# Mutating a nanobody against an Agrococcus plasmid stabilization protein

The target is a plasmid stabilization protein from Agrococcus: MTLSDWSEHPAARAELLAAADRLPIDVASMLIDAAERAVEDVLAHPDAWPALSTAETNATIRRRTIRPFRMGVVYVVADQRVRVLAYAHERREPGYWASRIEDST

The starting binder is a nanobody (VHH): QVQLVETGGGLVQPGGSLKLSCAASGSTVIFYYEGWYRQAPGKQRELVATMSSRGLTSSEDSVKGRFTISRDNAKNTVYLQMNSLKPEDTAVYYCNARALNSGAQEYWGQGTQVTVSS

The site on the target is mostly helical. It mixes nonpolar residues (L16, L17, I25, I32, V39) with polar and charged ones (R13, D21, S29, D33, E36, R37, E40). Strands contribute W6, E8 and R81, and a loop contributes D5. Residues are numbered sequentially along each chain, with no antibody numbering scheme.

Every structure and binding outcome here is computed, and none has been measured. Each step mutates the working design, meaning the best one so far, and is judged against it.

## Step 1: Y32W and L100V

Y32W in the binder's CDR1 loop and L100V in CDR3 together leave predicted binding essentially unchanged. One enlarges an aromatic side chain and the other shortens an aliphatic one. Neither the starting nanobody nor this variant can be placed reliably on the target, so there are no contacts to interpret. Both mutations are dropped.

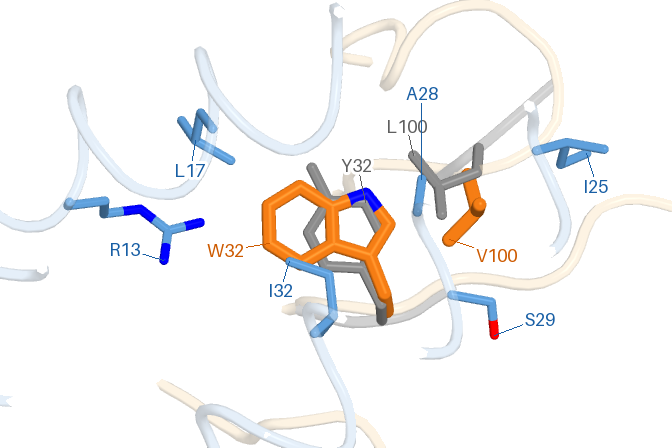
Y32W and L100V with target R13, L17, I25, A28, S29 and I32, showing old side chains in gray, new ones in orange and target residues in blue. Only one of the repeated predictions is pictured each time, with dashes for its possible hydrogen bonds; the description keeps to bonds found in a majority of the models.

## Step 2: E106Y

Predicted binding is reduced by E106Y in CDR3. The mutation trades a negative charge for an aromatic ring, but the binder's position is uncertain before and after, so no contact explains the loss. The starting sequence remains the working design.

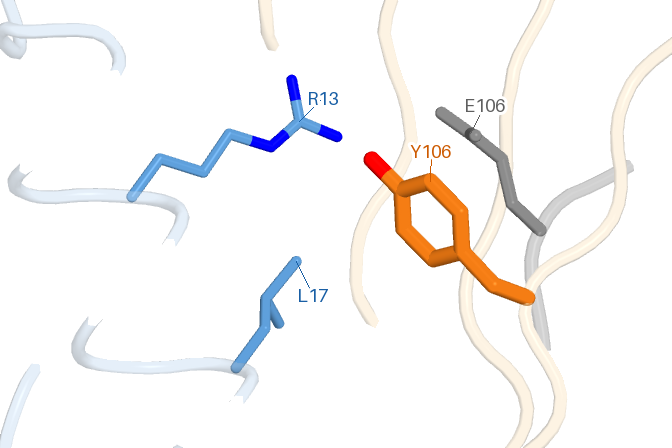
E106Y with target R13 and L17.

## Step 3: N101I

With N101I, also in CDR3, predicted binding is about the same. Replacing a polar amide with a branched hydrocarbon still yields no trustworthy arrangement of the two proteins, and N101 stays.

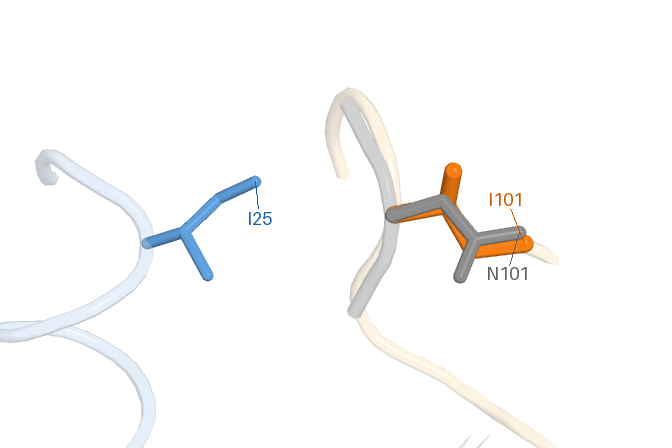
N101I with target I25.

## Step 4: S52Y

S52Y, in CDR2, greatly improves predicted binding. For the first time, the nanobody takes up a well-defined position on the target. The new tyrosine hydrogen-bonds to target E8 and lies against target E8, L16 and E36.

Serine and tyrosine both carry a hydroxyl, but tyrosine holds it much farther out, on a rigid ring with a broad surface. That combination of reach and packing probably gives the loop an anchor. The Y52 variant becomes the working design.

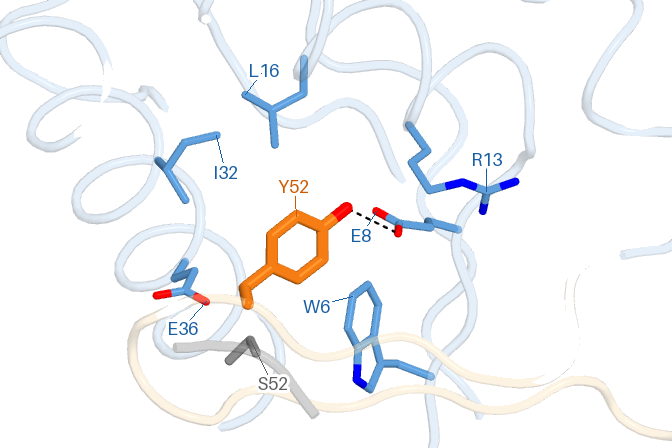
S52Y with target W6, E8, R13, L16, I32 and E36.

## Step 5: S53K

At the next CDR2 position, S53K improves predicted binding. The serine hydrogen-bonds to target D33, whereas the lysine forms a salt bridge with D33 and a hydrogen bond to target S29. The backbone hydrogen bond to target E36 persists. Elsewhere, binder L100 shifts from target I25 to A28.

A long, positively charged side chain suits this acidic stretch of helix, and the new charge pair is the likely source of the gain. K53 is carried forward.

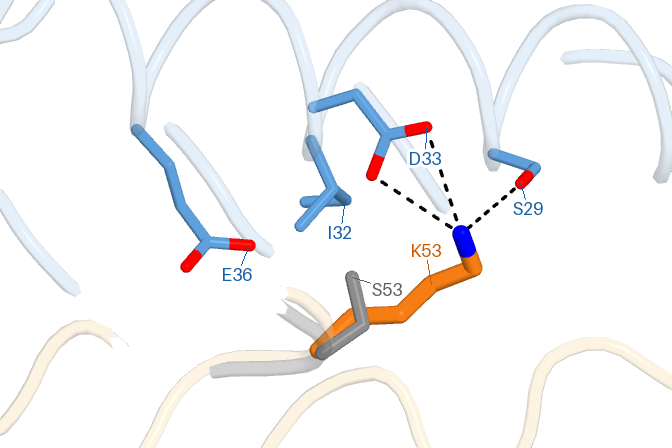
S53K with target S29, I32, D33 and E36.

## Step 6: G55K

G55K puts another lysine in CDR2, and predicted binding is sharply reduced. In the working design, the glycine's backbone hydrogen-bonds to target E36. With lysine there, the binder no longer has a dependable placement.

Glycine fits tight spaces and adopts backbone angles that other residues tolerate poorly, and either property may matter here. Nearby acidic residues are evidently not enough to make a position suitable for lysine. G55 is retained.

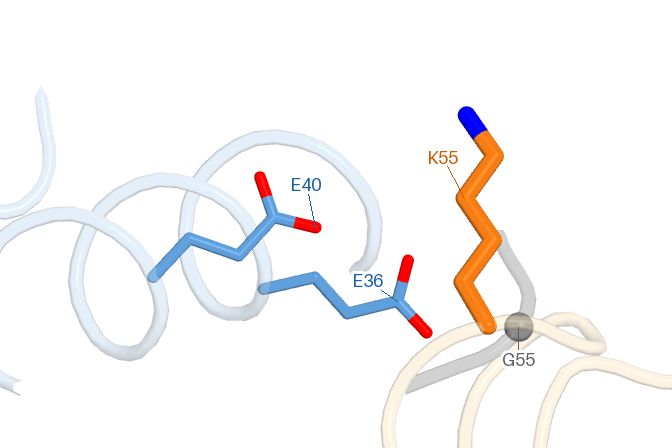
G55K with target E36 and E40.

## Step 7: S58L

Predicted binding is improved by S58L, farther along CDR2. Both serine and leucine touch target W6, but leucine offers the indole ring a larger nonpolar surface, which plausibly makes a better match. Binder K53 also gains contact with target I32. A mutation can thus help while keeping the same partner, and L58 joins the working design.

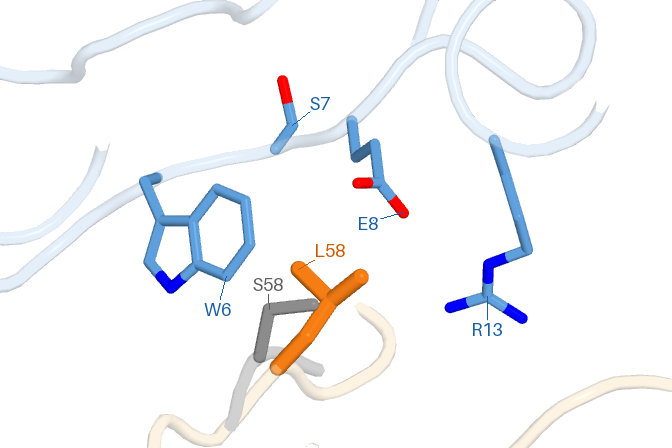
S58L with target W6, S7, E8 and R13.

## Step 8: R54D

R54D reverses a charge in CDR2 and greatly reduces predicted binding. The arginine lies along target D33, E36 and R37, makes a backbone hydrogen bond to E36 and forms a salt bridge with target E40, although it sits close to the positive charge of R37. The aspartate variant cannot be positioned with confidence.

The mutation removes the salt bridge and would put a carboxylate among the target's D33, E36 and E40. Repulsion is a reasonable explanation, though this step alone cannot separate the two effects. The working design keeps R54.

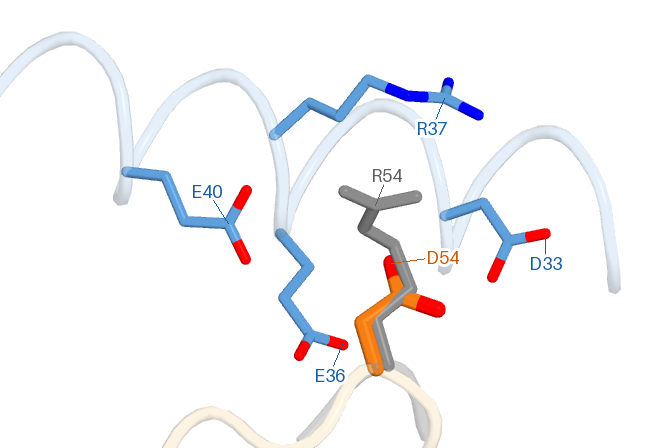
R54D, with the variant laid onto the earlier design's pose, shown with target D33, E36, R37 and E40.

## Step 9: Y52V

With Y52V in CDR2, predicted binding is strongly reduced. Valine still touches target W6 and E36, but it cannot make the hydrogen bonds that the tyrosine now forms with target E8 and R13. Binder Y33 picks up a hydrogen bond to E8, while binder K64 loses its bond to the backbone of W6 and binder R98 loses its salt bridge with target D21.

A short nonpolar side chain seems unable to do the tyrosine's job, and the effects extend beyond its own loop. Y52 stays.

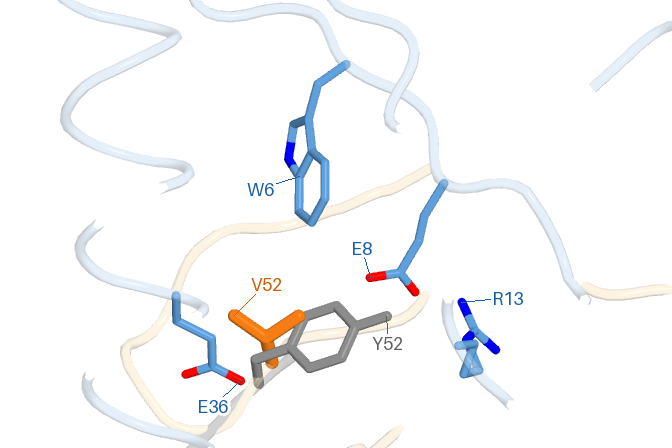
Y52V with target W6, E8, R13 and E36.

## Step 10: K53T

The CDR2 mutation K53T reduces predicted binding. Threonine keeps the backbone hydrogen bond to target E36 and also bonds to it through its side chain. However, it gives up the salt bridge with target D33, the hydrogen bond to S29 and the contact with I32.

Serine and threonine have now both fared worse than lysine here, which suggests that length and positive charge are worth more than a short-range hydroxyl bond. K53 remains.

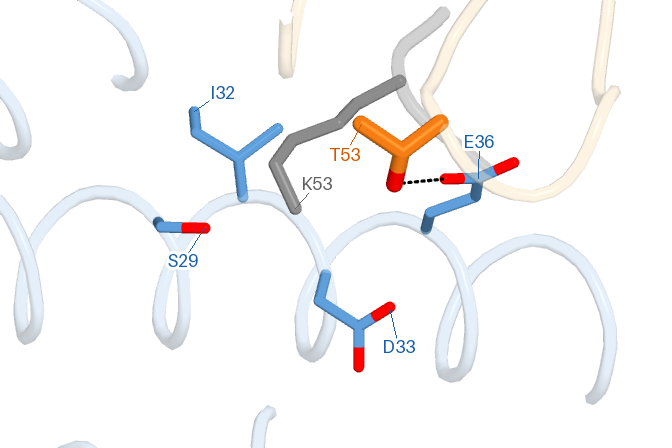
K53T with target S29, I32, D33 and E36.

## Step 11: T50L and R98V

Made together, T50L in CDR2 and R98V in CDR3 improve predicted binding. At binder position 50, a hydrogen bond to target R13 gives way to packing against that residue. At position 98, valine preserves the contact with target L17 but loses the salt bridge with D21.

The surroundings adjust too. Binder Y32 now rests against target R13 and hydrogen-bonds to its backbone, binder K53 settles against target S29, and binder K64 loses its bond to the backbone of target W6. A closer fit around R13 and L17 may outweigh the lost polar contacts, but neither mutation can be credited alone. Both enter the working design.

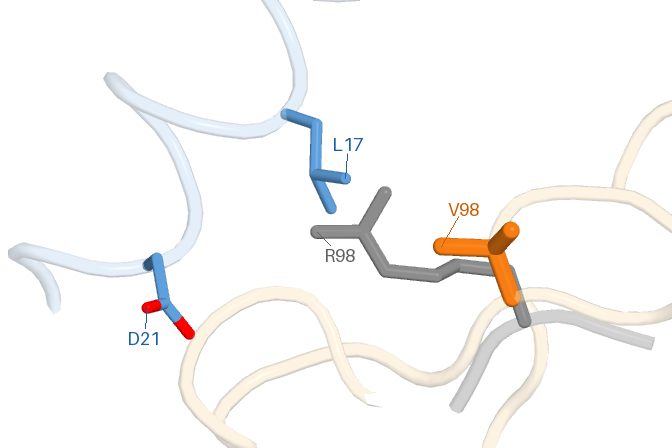
R98V with target L17 and D21.

## Step 12: I30L

Predicted binding is effectively unchanged by I30L in CDR1. Isoleucine and leucine both lean on target I25, so this nonpolar contact appears indifferent to where the side chain branches. The working design keeps I30.

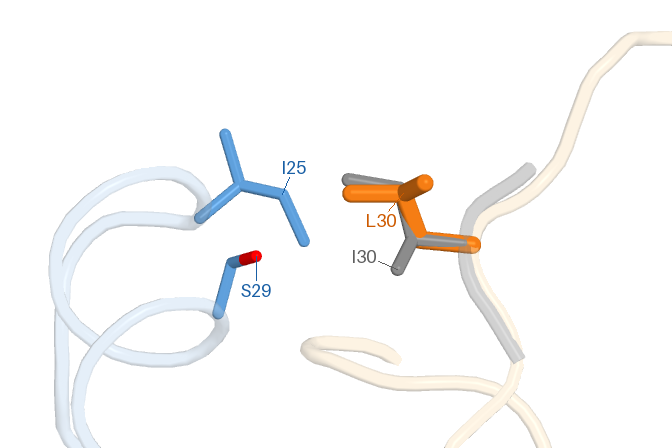
I30L with target I25 and S29.

## Step 13: Y52L

Y52L, in CDR2, reduces predicted binding. Like valine, leucine maintains contact with target W6 and E36 but lacks the hydrogen bonds to E8 and R13. Binder Y32 also loses its hold on target R13, and binder I30 leaves target I25. New contacts appear, from binder Y37, L56 and K64 to target R13, L43 and D5 respectively, without making up the difference.

Both aliphatic replacements fall short of tyrosine, as does the original serine. The position seems to need the ring and the far-reaching hydroxyl together, and Y52 is kept.

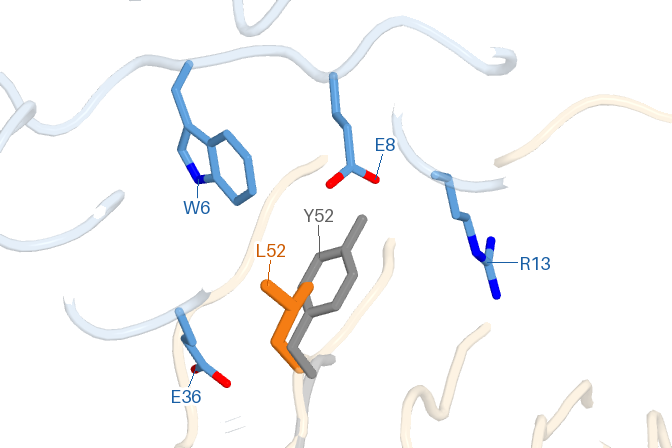
Y52L with target W6, E8, R13 and E36.

## Step 14: Y32E and L58V

When Y32E in CDR1 is paired with L58V in CDR2, predicted binding is greatly reduced. The tyrosine nestles among target R13, L16, L17 and I32 and bonds to the backbone of R13. Glutamate retains only I32 from that group, hydrogen-bonds to target S29 and ends up near the like charge of target D33. Valine at position 58 still touches target W6.

Elsewhere, binder Y52 loses its hydrogen bond to target R13 and its packing against E8, and binder I30 parts from target I25. Binder Y33 and A104 gain contacts with target L17 and D21, respectively. Exchanging a well-packed ring for an acid looks like the larger problem, but the shorter side chain at 58 may contribute. Neither mutation is kept.

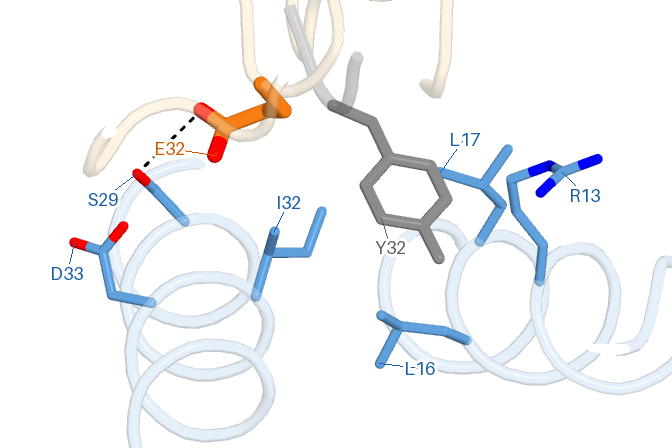
Y32E with target R13, L16, L17, S29, I32 and D33.

## Step 15: N101Y

N101Y in CDR3 leaves predicted binding much as it was. The asparagine sits against target I25, while the larger tyrosine only grazes target D21 and I25. Binder A104 gains a backbone hydrogen bond to D21, with no evident net benefit. The added ring probably finds too little surface to cover, and N101 is retained.

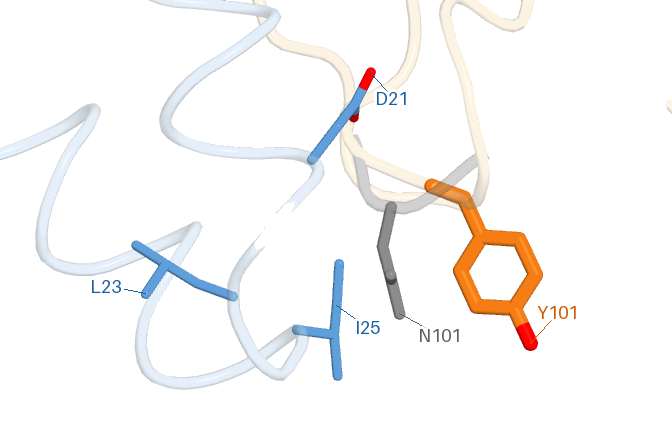
N101Y with target D21, L23 and I25.

## Step 16: R54Q

After R54Q in CDR2, predicted binding is roughly unchanged. Glutamine keeps the backbone hydrogen bond to target E36, still lies along D33 and E36, and adds a hydrogen bond to D33. The salt bridge with target E40 disappears, but so does the close approach to the positive R37. Binder Y52 also loses contact with target E36.

Since a neutral residue does about as well as arginine, the salt bridge appears dispensable. The large loss with R54D more likely reflects aspartate's negative charge or shorter reach. R54 stays.

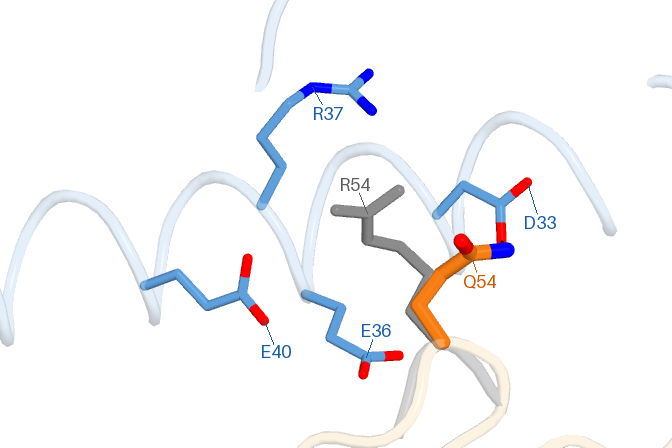
R54Q with target D33, E36, R37 and E40.

## The resulting design

The best design overall is the one from step 11, carrying T50L, S52Y, S53K, S58L and R98V. Its predicted binding is greatly improved over the start, and its interface is modelled with confidence.

Its sequence is: QVQLVETGGGLVQPGGSLKLSCAASGSTVIFYYEGWYRQAPGKQRELVALMYKRGLTLSEDSVKGRFTISRDNAKNTVYLQMNSLKPEDTAVYYCNAVALNSGAQEYWGQGTQVTVSS

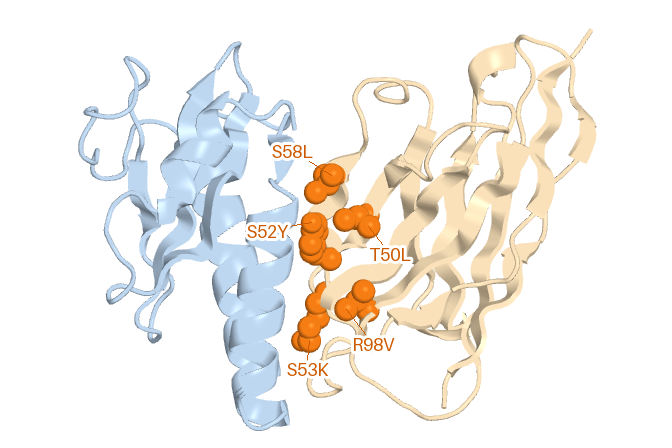
The whole final complex, with the target in pale blue, the binder in pale orange and side chains that differ from the start as orange spheres.

## What this target wants from a binder

The predictions favor an interface centered on CDR2. The clearest preference is for tyrosine at binder position 52, reaching target E8 and R13. Lysine at 53 pairs with target D33, leucine at 58 covers target W6, and the backbone of binder residues 53 to 56 hydrogen-bonds to target E36. Position 54 accepts arginine or glutamine, while 55 does far better as glycine than as lysine.

Around target R13, L16 and L17, the predictions favor aromatic and nonpolar packing from binder Y32, L50 and V98, although that evidence comes from paired mutations. Binder positions 30 and 101, beside target I25, tolerate the substitutions tried without gaining from them.

The predictions argue against acidic side chains near target D33, E36 and E40, short hydroxyl side chains at binder position 53, and small or purely aliphatic replacements for the binder's Y52.